# Editing a minibinder against sll1735

The target is the uncharacterized protein sll1735 from Synechocystis sp.

Target sequence: MPNIVEIAVSDERFSTLVTAVTAANLVDVLQSPGPFTVFAPTDTAFAKLPPGTITTLVQNIPQLARILTYHVVAGKFTQADLCRLSTVDSVEGSPIAIDCTEGFEVKNATVIIPDIEADNGIIHVIDNVILMG

Starting binder: EDYYIEIEVIAEGLSALNELPELSADADGNGIFIWVSYRDSKGRFTYLAMVEVEVPDPSEMEEELLSVEEISEGVYRINIRVFRKR

Folding the sequences together gives this model.
């Protein structure tokens, strides 16, 4: 079973995410045993950000790393697990609001593919980048 | 005595703004990152702009939306004040 990074690297939809994780020096962390739950934005999700956002963030690695770690939760949380909660704490430290009343939403994003199992956790694919605050 | 600056941000929106944008900010090192967003028709935040600005004592700063003006189709001039918490 591939780990979270191997899944992301092998899928064309996560090209921007892989680039960002690599730039922030988070590859080794996300390959560790965890377990982790990752809310993974697609390239389409990244394209919804204001023009120039990614360019600015790769010039400020601490901020990029905070945003990326906001997408990571320590522990293995399925859709069923998350939908029992109103929030879940990110590795960054800020809470992520969960709303399952009409589908499966995390903060400002809809989970479009839930429960992708990895060797070291779970990936939930989202349609927007989520941000602290 | 009081610190403040005013920032002009030019943002491109995907749709007409029906409500005023909202601001959120993150302090990091010698600066702050200000995110400009608005709530779309489904009640979700949509991000219009992000600006990084250096300020003294970033953790003591607040931000305030001063104005939003559509200067051409889908393009907005957004004025923001950054000031020290009271």
């Amino acid at each position: 079973m591939p780990n979270i990074v191997e899944i992301a690297v092998s899928d064309e939809r996560f090209s921007t995410l892989v680039t960002a994780v690599t730039a922030a020096n988070l590859v080794d962390v996300l390959q560790s045993p965890g377990p982790f739950t990752v809310f993974a934005p697609t390239d389409t999700a990244f394209a919804k950000l204001p023009p120039g956002t990614i360019t600015t963030l790769v010039q400020n690695i601490p901020q990029l790393a905070r945003i990326l770690t906001y997408h990571v939760v320590a522990g293995k949380f399925t859709q069923a697990d998350l939908c029992r909660l109103s929030t879940v704490d990110s590795v960054e430290g800020s809470p992520i609001a969960i709303d399952c009343t009409e589908g499966f939403e995390v903060k400002n994003a809809t989970v479009i593919i839930p429960d992708i199992e990895a060797d070291n956790g779970i990936i939930h694919v989202i349609d927007n980048v989520i941000l602290m605050g | 005595e009081d610190y403040y600056i005013e920032i002009e941000v030019i943002a491109e929106g995907l749709s007409a703004l029906n409500e005023l944008p909202e601001l959120s900010a993150d302090a990091d090192g010698n600066g702050i990152f200000i995110w400009v967003s608005y709530r779309d028709s489904k009640g979700r935040f949509t991000y219009l702009a992000m600006v990084e600005v250096e300020v003294p004592d970033p953790s003591e700063m607040e931000e305030e939306l001063l104005s939003v003006e559509e200067i051409s189709e889908g393009v907005y001039r957004i004025n923001i004040r950054v000031f020290r918490k009271r």

All structures and binding effects here are computed rather than measured, and they may be mistaken.

## Mutant 1: L48M

The starting binder, our first parent sequence, has no reliable placement on the target, so its residues have no contacts to assign. This edit replaces a branched leucine on strand 4 with flexible methionine. In summary, predicted binding moves in neither direction and stays poor. M48 finds no definite partner, and the edit is dropped.

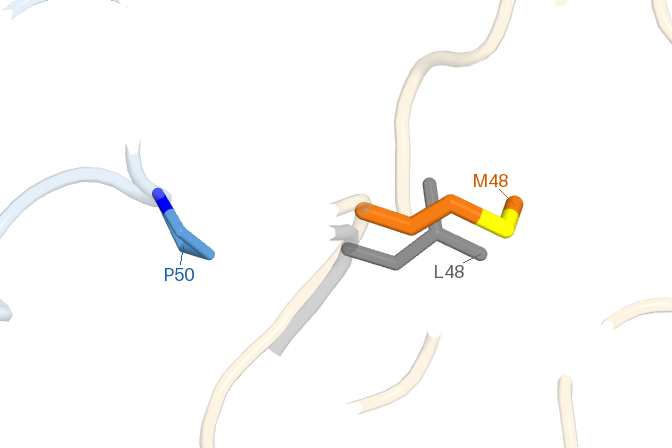
L48M near target P50, with the old side chain in gray, the new one in orange and target residues in blue. In every panel, a dashed line is a polar contact in that particular model; a bond that most other predictions lack is treated as absent in the text.

## Mutant 2: D26Y/R44K/L48F/A49F

Aromatic rings enter strands 2 and 4, and position 44 trades one positive side chain for another. With these edits, binding is expected to stay as poor as in the parent sequence. The binder still has no settled position, suggesting that extra aromatic surface is not enough.

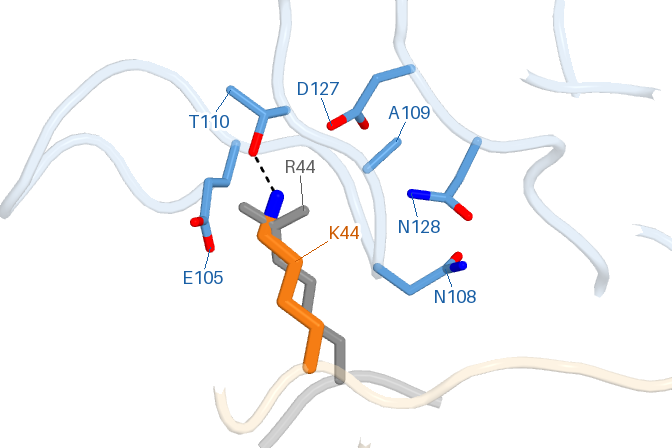
R44K with target N108, T110 and D127.

## Mutant 3: D28N/E63P/E73P/V75R

Strand 2 loses an acid, prolines replace glutamates in strand 5 and a loop, and strand 6 gains an arginine. The predicted effect on target engagement is negligible. No dependable interface appears despite the shift in charge, and the parent sequence stays.

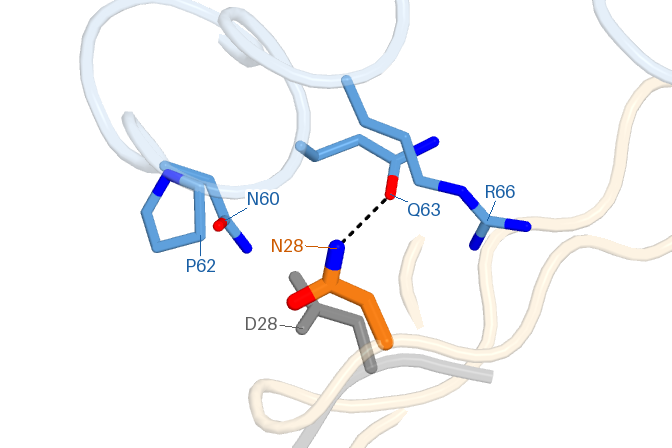
D28N with target P62, Q63 and R66.

## Mutant 4: Y47P

A tyrosine on strand 4 becomes proline, which restricts the backbone and cannot donate a backbone hydrogen bond. Y47P is likely a wash. The mutant's placement is just as uncertain, so we learn little about this position and leave the edit behind.

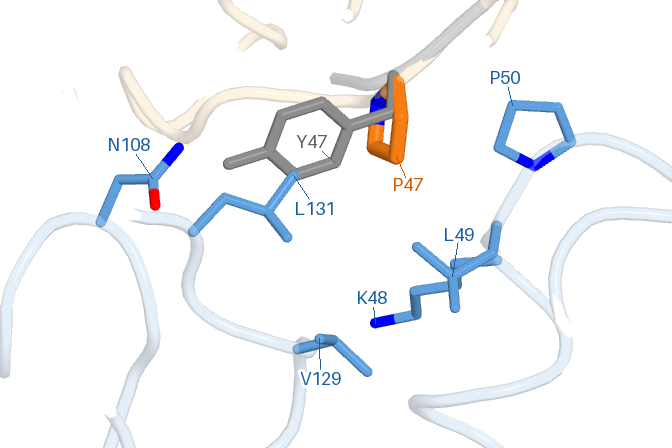
Y47P with target L49, P50 and L131.

## Mutant 5: D28N/F33G/L48F

These edits neutralize position 28, strip a ring from strand 3 and add one to strand 4. Versus the parent sequence, the mutant is predicted to bind equally poorly. There are no trustworthy contacts to interpret, and nothing is carried forward.

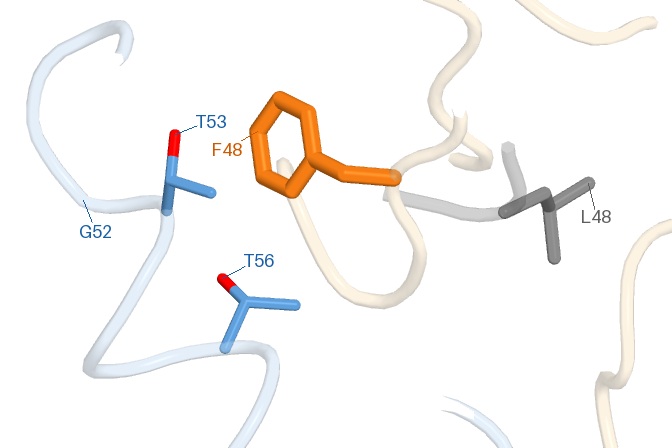
L48F with target G52, T53 and T56, the old binder overlaid on the new pose.

## Mutant 6: S24K/D26Q/G31N/F45Q

Strand 2 gains a lysine and loses an acid, while amides replace a glycine on strand 3 and a phenylalanine on strand 4. None of the old residues has an established partner. The predicted direction for binding is upward, and this mutant becomes the parent sequence.

An interface now takes shape. Binder K24 lies against target G133 and hydrogen-bonds to its backbone. Binder Q26 hydrogen-bonds to target Q63 and to the backbone of M132, against which it also rests. Binder Q45 meets target N108, while N31 only grazes target N60. The longer donors on strand 2 plausibly reach the backbone at the target's C-terminus, though no edit can be credited alone.

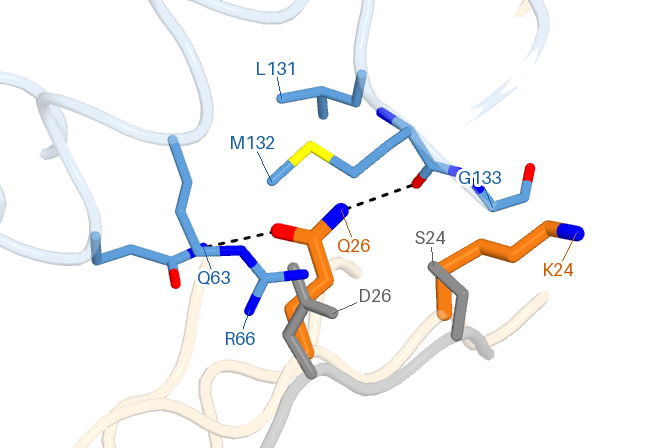
D26Q and S24K with target Q63, M132 and G133.

## Mutant 7: Q26D/D28E/I32L

Binder Q26, which spans target Q63 and M132, reverts to aspartate. Binder D28, which rests on target P62 and Q63 and hydrogen-bonds to the latter's backbone, grows by a methylene. I32, on strand 3 without a lasting target contact, becomes leucine. With these edits, binding is expected to increase greatly, making this the new parent sequence.

Binder E28 keeps the packing and forms a salt bridge with target R66 in place of the backbone bond. D26 retains the bond to target Q63 but releases M132, whose backbone now bonds to binder K24 in place of G133's. Binder E52 settles against target T56, and L32 stays out of contact. Glutamate's longer reach toward the helical R66 is an attractive explanation, but it is not tested separately.

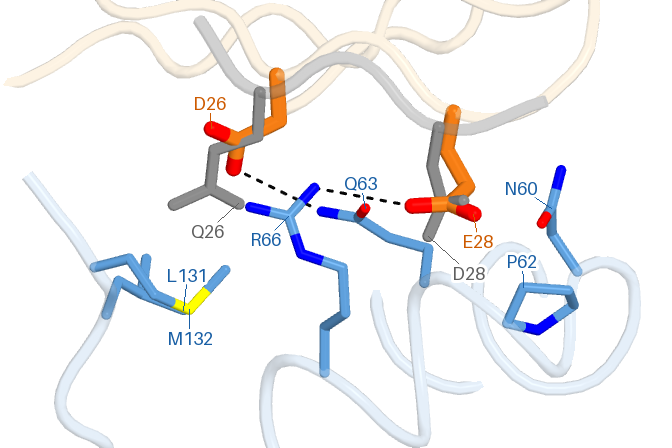
D28E and Q26D with target P62, Q63, R66 and M132.

## Mutant 8: A27E/E28L/Y47E/M50T

On strand 2, A27 brushes target R66 and E28 pairs with its charge. On strand 4, Y47 lies against target P50 and L131, and M50 against target T53 and T56. Modelled target engagement is sharply reduced, and the edits are discarded.

The binder loses its defined placement. Leucine cannot form a salt bridge, and glutamate is a poor match for a nonpolar patch, so either may contribute.

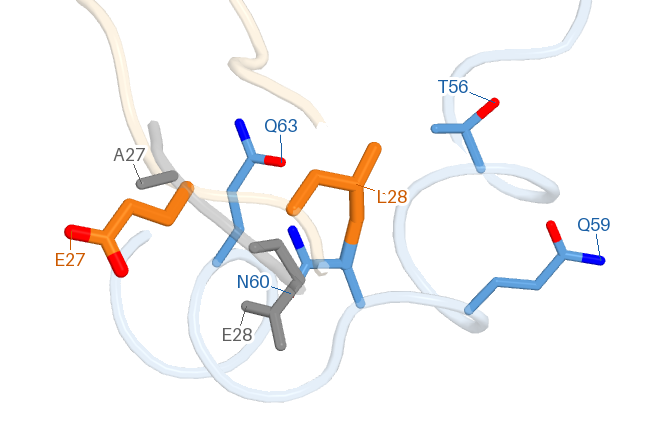
E28L and A27E with target Q59, N60 and Q63, the old binder overlaid on the new pose.

## Mutant 9: D26A/F33I/Y47E/E52T

Binder D26 hydrogen-bonds to target Q63, and F33 covers target L57, N60 and Q63. Binder Y47 contacts target P50 and L131, and E52 contacts target T56. This combination is likely a major setback, so the parent sequence stands.

No convincing complex remains. Losing a hydrogen-bond acceptor along with broad aromatic surfaces may undermine several strands' contacts at once.

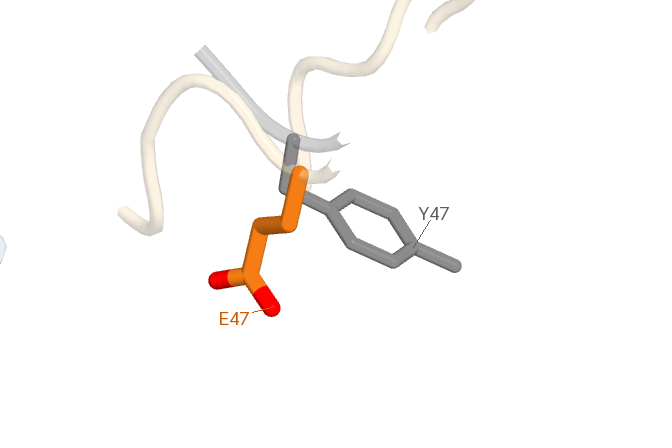
Y47E, with the old binder overlaid on the new pose and no target residue near enough to draw.

## Mutant 10: D26V/E28V/W35L/M50R

Valines replace the binder acids facing target Q63 and R66. W35, on strand 3 against target T53 and L131, shrinks, and M50, against target T53 and T56, gives way to a charged residue. Versus the parent sequence, this mutant is predicted to bind far worse and is set aside.

Its position on the target is unresolved. Valine suits a strand, but its side chain cannot replace the acids' polar bonds, and leucine probably covers less of the target than tryptophan.

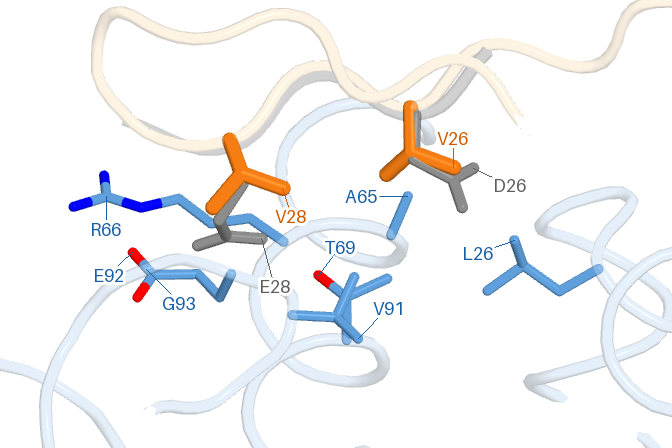
E28V and D26V with target A65, R66 and T69, the old binder overlaid on the new pose.

## Mutant 11: D26Q/Y47P/E52H/V75R

Binder D26 bonds to target Q63, Y47 rests on target P50 and L131, and E52 on target T56. V75 has no persistent target partner. In summary, predicted binding shows no clear shift, and the parent sequence is retained.

Binder Q26 keeps the bond to target Q63 and regains M132, while K24 switches back to the backbone of target G133. P47 holds only target P50, H52 skims target T56, and R75 makes no steady contact. Added packing of binder W35 on target L49 and binder R44 on target N108 may offset the losses. In this company, at least, the ring at 47 appears dispensable.

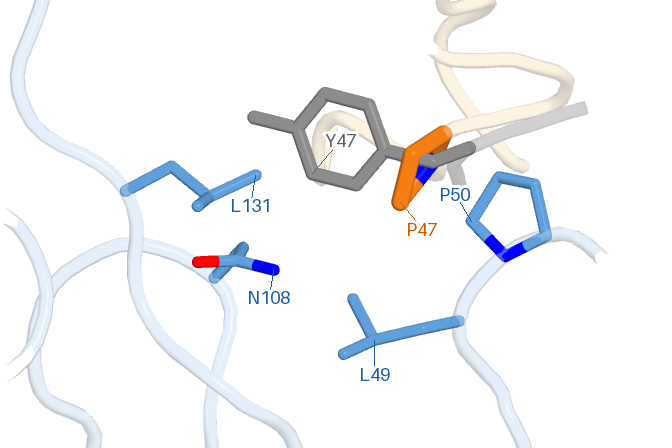
Y47P with target L49, P50, N108 and L131.

## Mutant 12: E52V

Binder E52, lying against target T56 from strand 4, becomes a short, uncharged valine. With this edit, binding is expected to increase, and V52 joins the parent sequence.

Valine makes only glancing contact with target T56, so the contacts do not explain the gain. Its preference for β-strands may steady the sheet, or removing an acid may lower the cost of shedding water. Because the edit comes alone, it earns the credit even though the mechanism is uncertain.

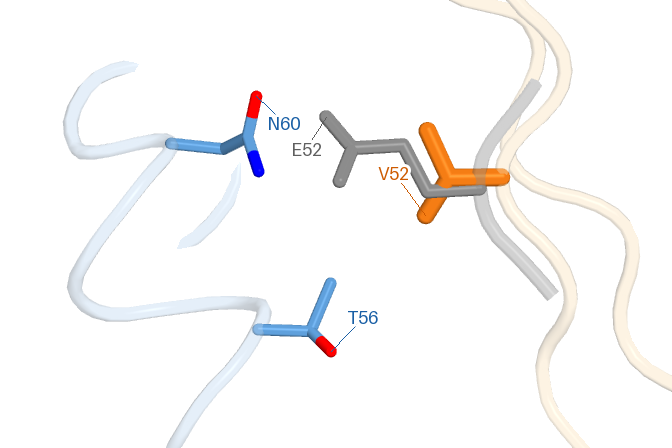
E52V with target T56 and N60.

## Mutant 13: G13S

Binder G13 sits in a loop with no regular target contact. Computed engagement with serine here is comparable to that of the parent sequence, which stays.

S13 also lacks a partner. Elsewhere, binder A27 gains a backbone hydrogen bond to target R66, while binder Q45 loses its backbone bond to target N108, changes that may cancel.

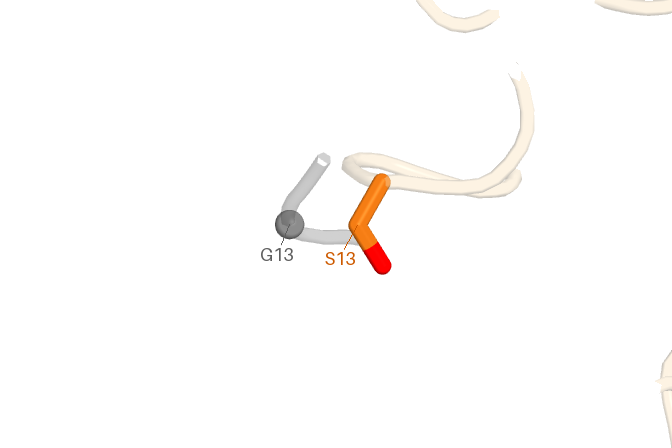
G13S, with no target residue near enough to draw.

## Mutant 14: A27W/F33Q/R44N/Y47M

Binder A27 grazes target R66, F33 lies on target N60 and Q63, and Y47 on target P50 and L131. Binder R44 hydrogen-bonds to target T110 and forms a salt bridge with D127. These edits are likely a large setback and are not kept.

The binder can no longer be placed reliably. Asparagine lacks arginine's charge and reach, a plausible cause, although added bulk at 27 and the lost rings could also matter.

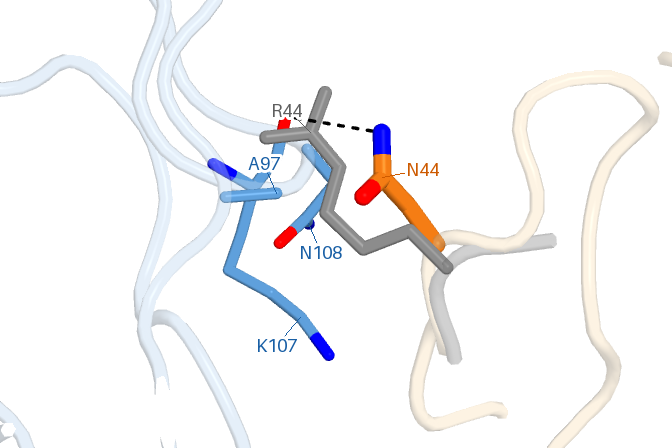
R44N with target A97, K107 and N108, the old binder overlaid on the new pose.

## Mutant 15: E28F/W35L/Y47N/M50F

Binder E28 pairs with target R66, while W35, Y47 and M50 together cover target P50, T53, T56 and L131. Versus the parent sequence, the mutant is predicted to bind much worse and is dropped.

No clear binding mode survives. The new phenylalanines apparently cannot compensate for removing the acid and the original rings, suggesting that where the bulk sits matters.

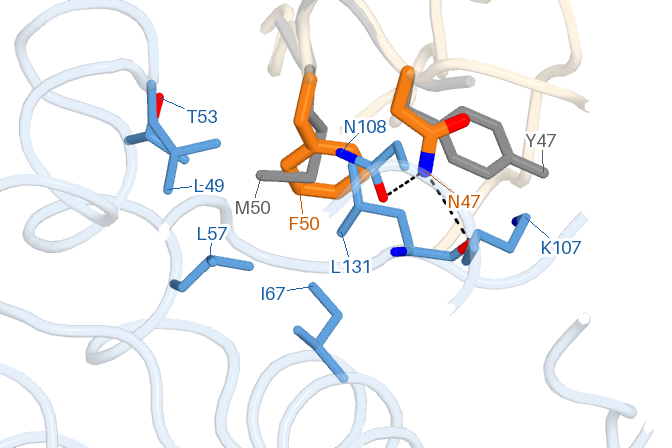
M50F and Y47N with target L49, T53 and L131, the old binder overlaid on the new pose.

## Mutant 16: K24H/W35V/M50Q

Binder K24 bonds to the backbone of target M132 and G133, despite sitting near the target's like-charged K107. W35 contacts target T53 and L131, and M50 contacts target T53 and T56. The predicted direction for binding is steeply downward, leaving the parent sequence in place.

Here the complex remains interpretable. H24 rests on target L131 without the backbone bonds, and V35 reaches target L131 but not T53. Q50 meets target P50 and T53 and hydrogen-bonds to T56. Binder D26 and A27 gain backbone bonds, but the original links from binder D26, E28 and N31 to target Q63, R66 and N60, respectively, disappear. The sheet may have shifted, disrupting contacts at unedited positions.

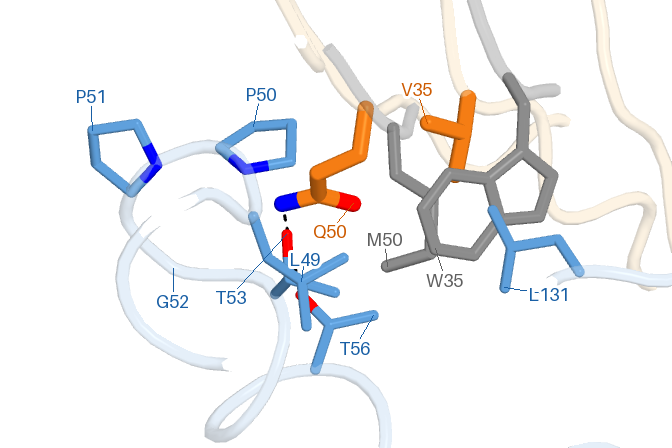
M50Q and W35V with target P50, T53, T56 and L131.

## Mutant 17: D26I/A27D/E28S/R44N

Binder D26, A27 and E28 face the target helix bearing P62, Q63 and R66, while R44 engages target T110 and D127. With these edits, binding is expected to decrease greatly, so they are rejected.

The mutant has no dependable placement. Both of the binder's salt-bridging side chains are gone, and an acid at neighboring position 27 seems unable to substitute.

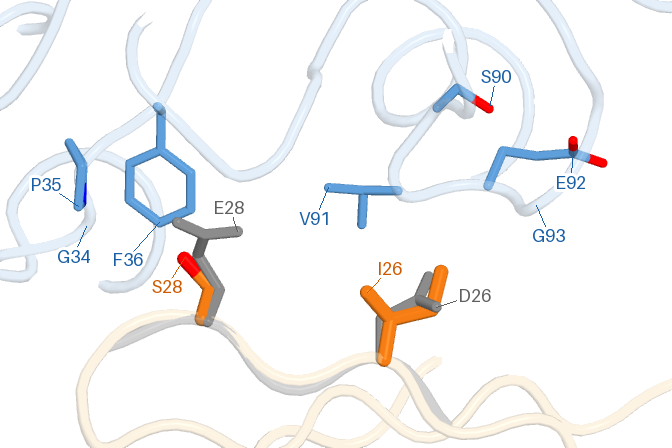
E28S and D26I with target F36, V91 and E92, the old binder overlaid on the new pose.

## Mutant 18: N31Y

Binder N31 hydrogen-bonds to target N60 from strand 3. With tyrosine here, predicted engagement is about level with the parent sequence, and asparagine stays.

Y31 only brushes target N60. Binder A27 gains a backbone bond to target R66, W35 reaches target L49, and Q45 bonds to target N108 through its side chain instead of its backbone. These adjustments may make up for the lost bond.

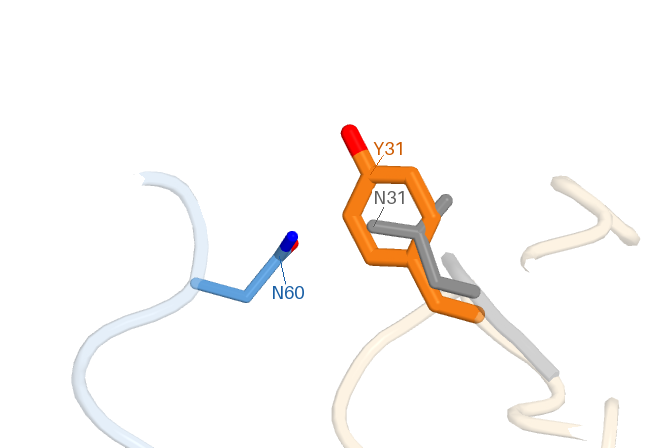
N31Y with target N60.

## What the target wants from a binder

The best design overall is mutant 12, which carries S24K/D28E/G31N/I32L/F45Q/E52V. It is predicted to bind far better than the start, with moderate confidence in its interface.

Final binder: EDYYIEIEVIAEGLSALNELPELKADAEGNNLFIWVSYRDSKGRQTYLAMVVVEVPDPSEMEEELLSVEEISEGVYRINIRVFRKR

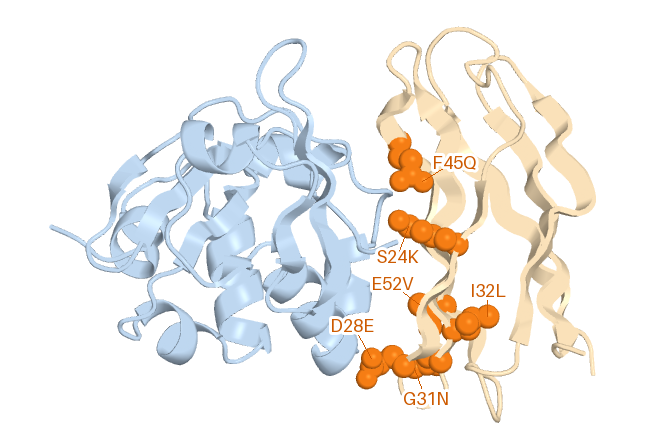
The final complex, with the target pale blue, the binder pale orange and side chains that differ from the start as orange spheres.

The predictions favor a sheet that combines polar anchors with broad packing. On strand 2, they favor lysine at 24 for the target's C-terminal backbone, aspartate or glutamine at 26 for target Q63, and glutamate at 28 for target R66. On strand 4, arginine at 44 complements target T110 and D127, while the backbone at 45 bonds to target N108.

For packing, they favor large side chains: binder F33 against target N60 and Q63, W35 against target T53 and L131, and M50 against target T53 and T56. Position 47 offers nonpolar surface to target P50, as tyrosine or, in one combination, proline. Valine is preferred to glutamate at 52, and position 31 accepts asparagine or tyrosine.

The predictions disfavor combinations that strip the polar anchors, shrink F33 or W35, or put charge at 47 or 50. Those losses all come from grouped edits, so each position's share remains uncertain.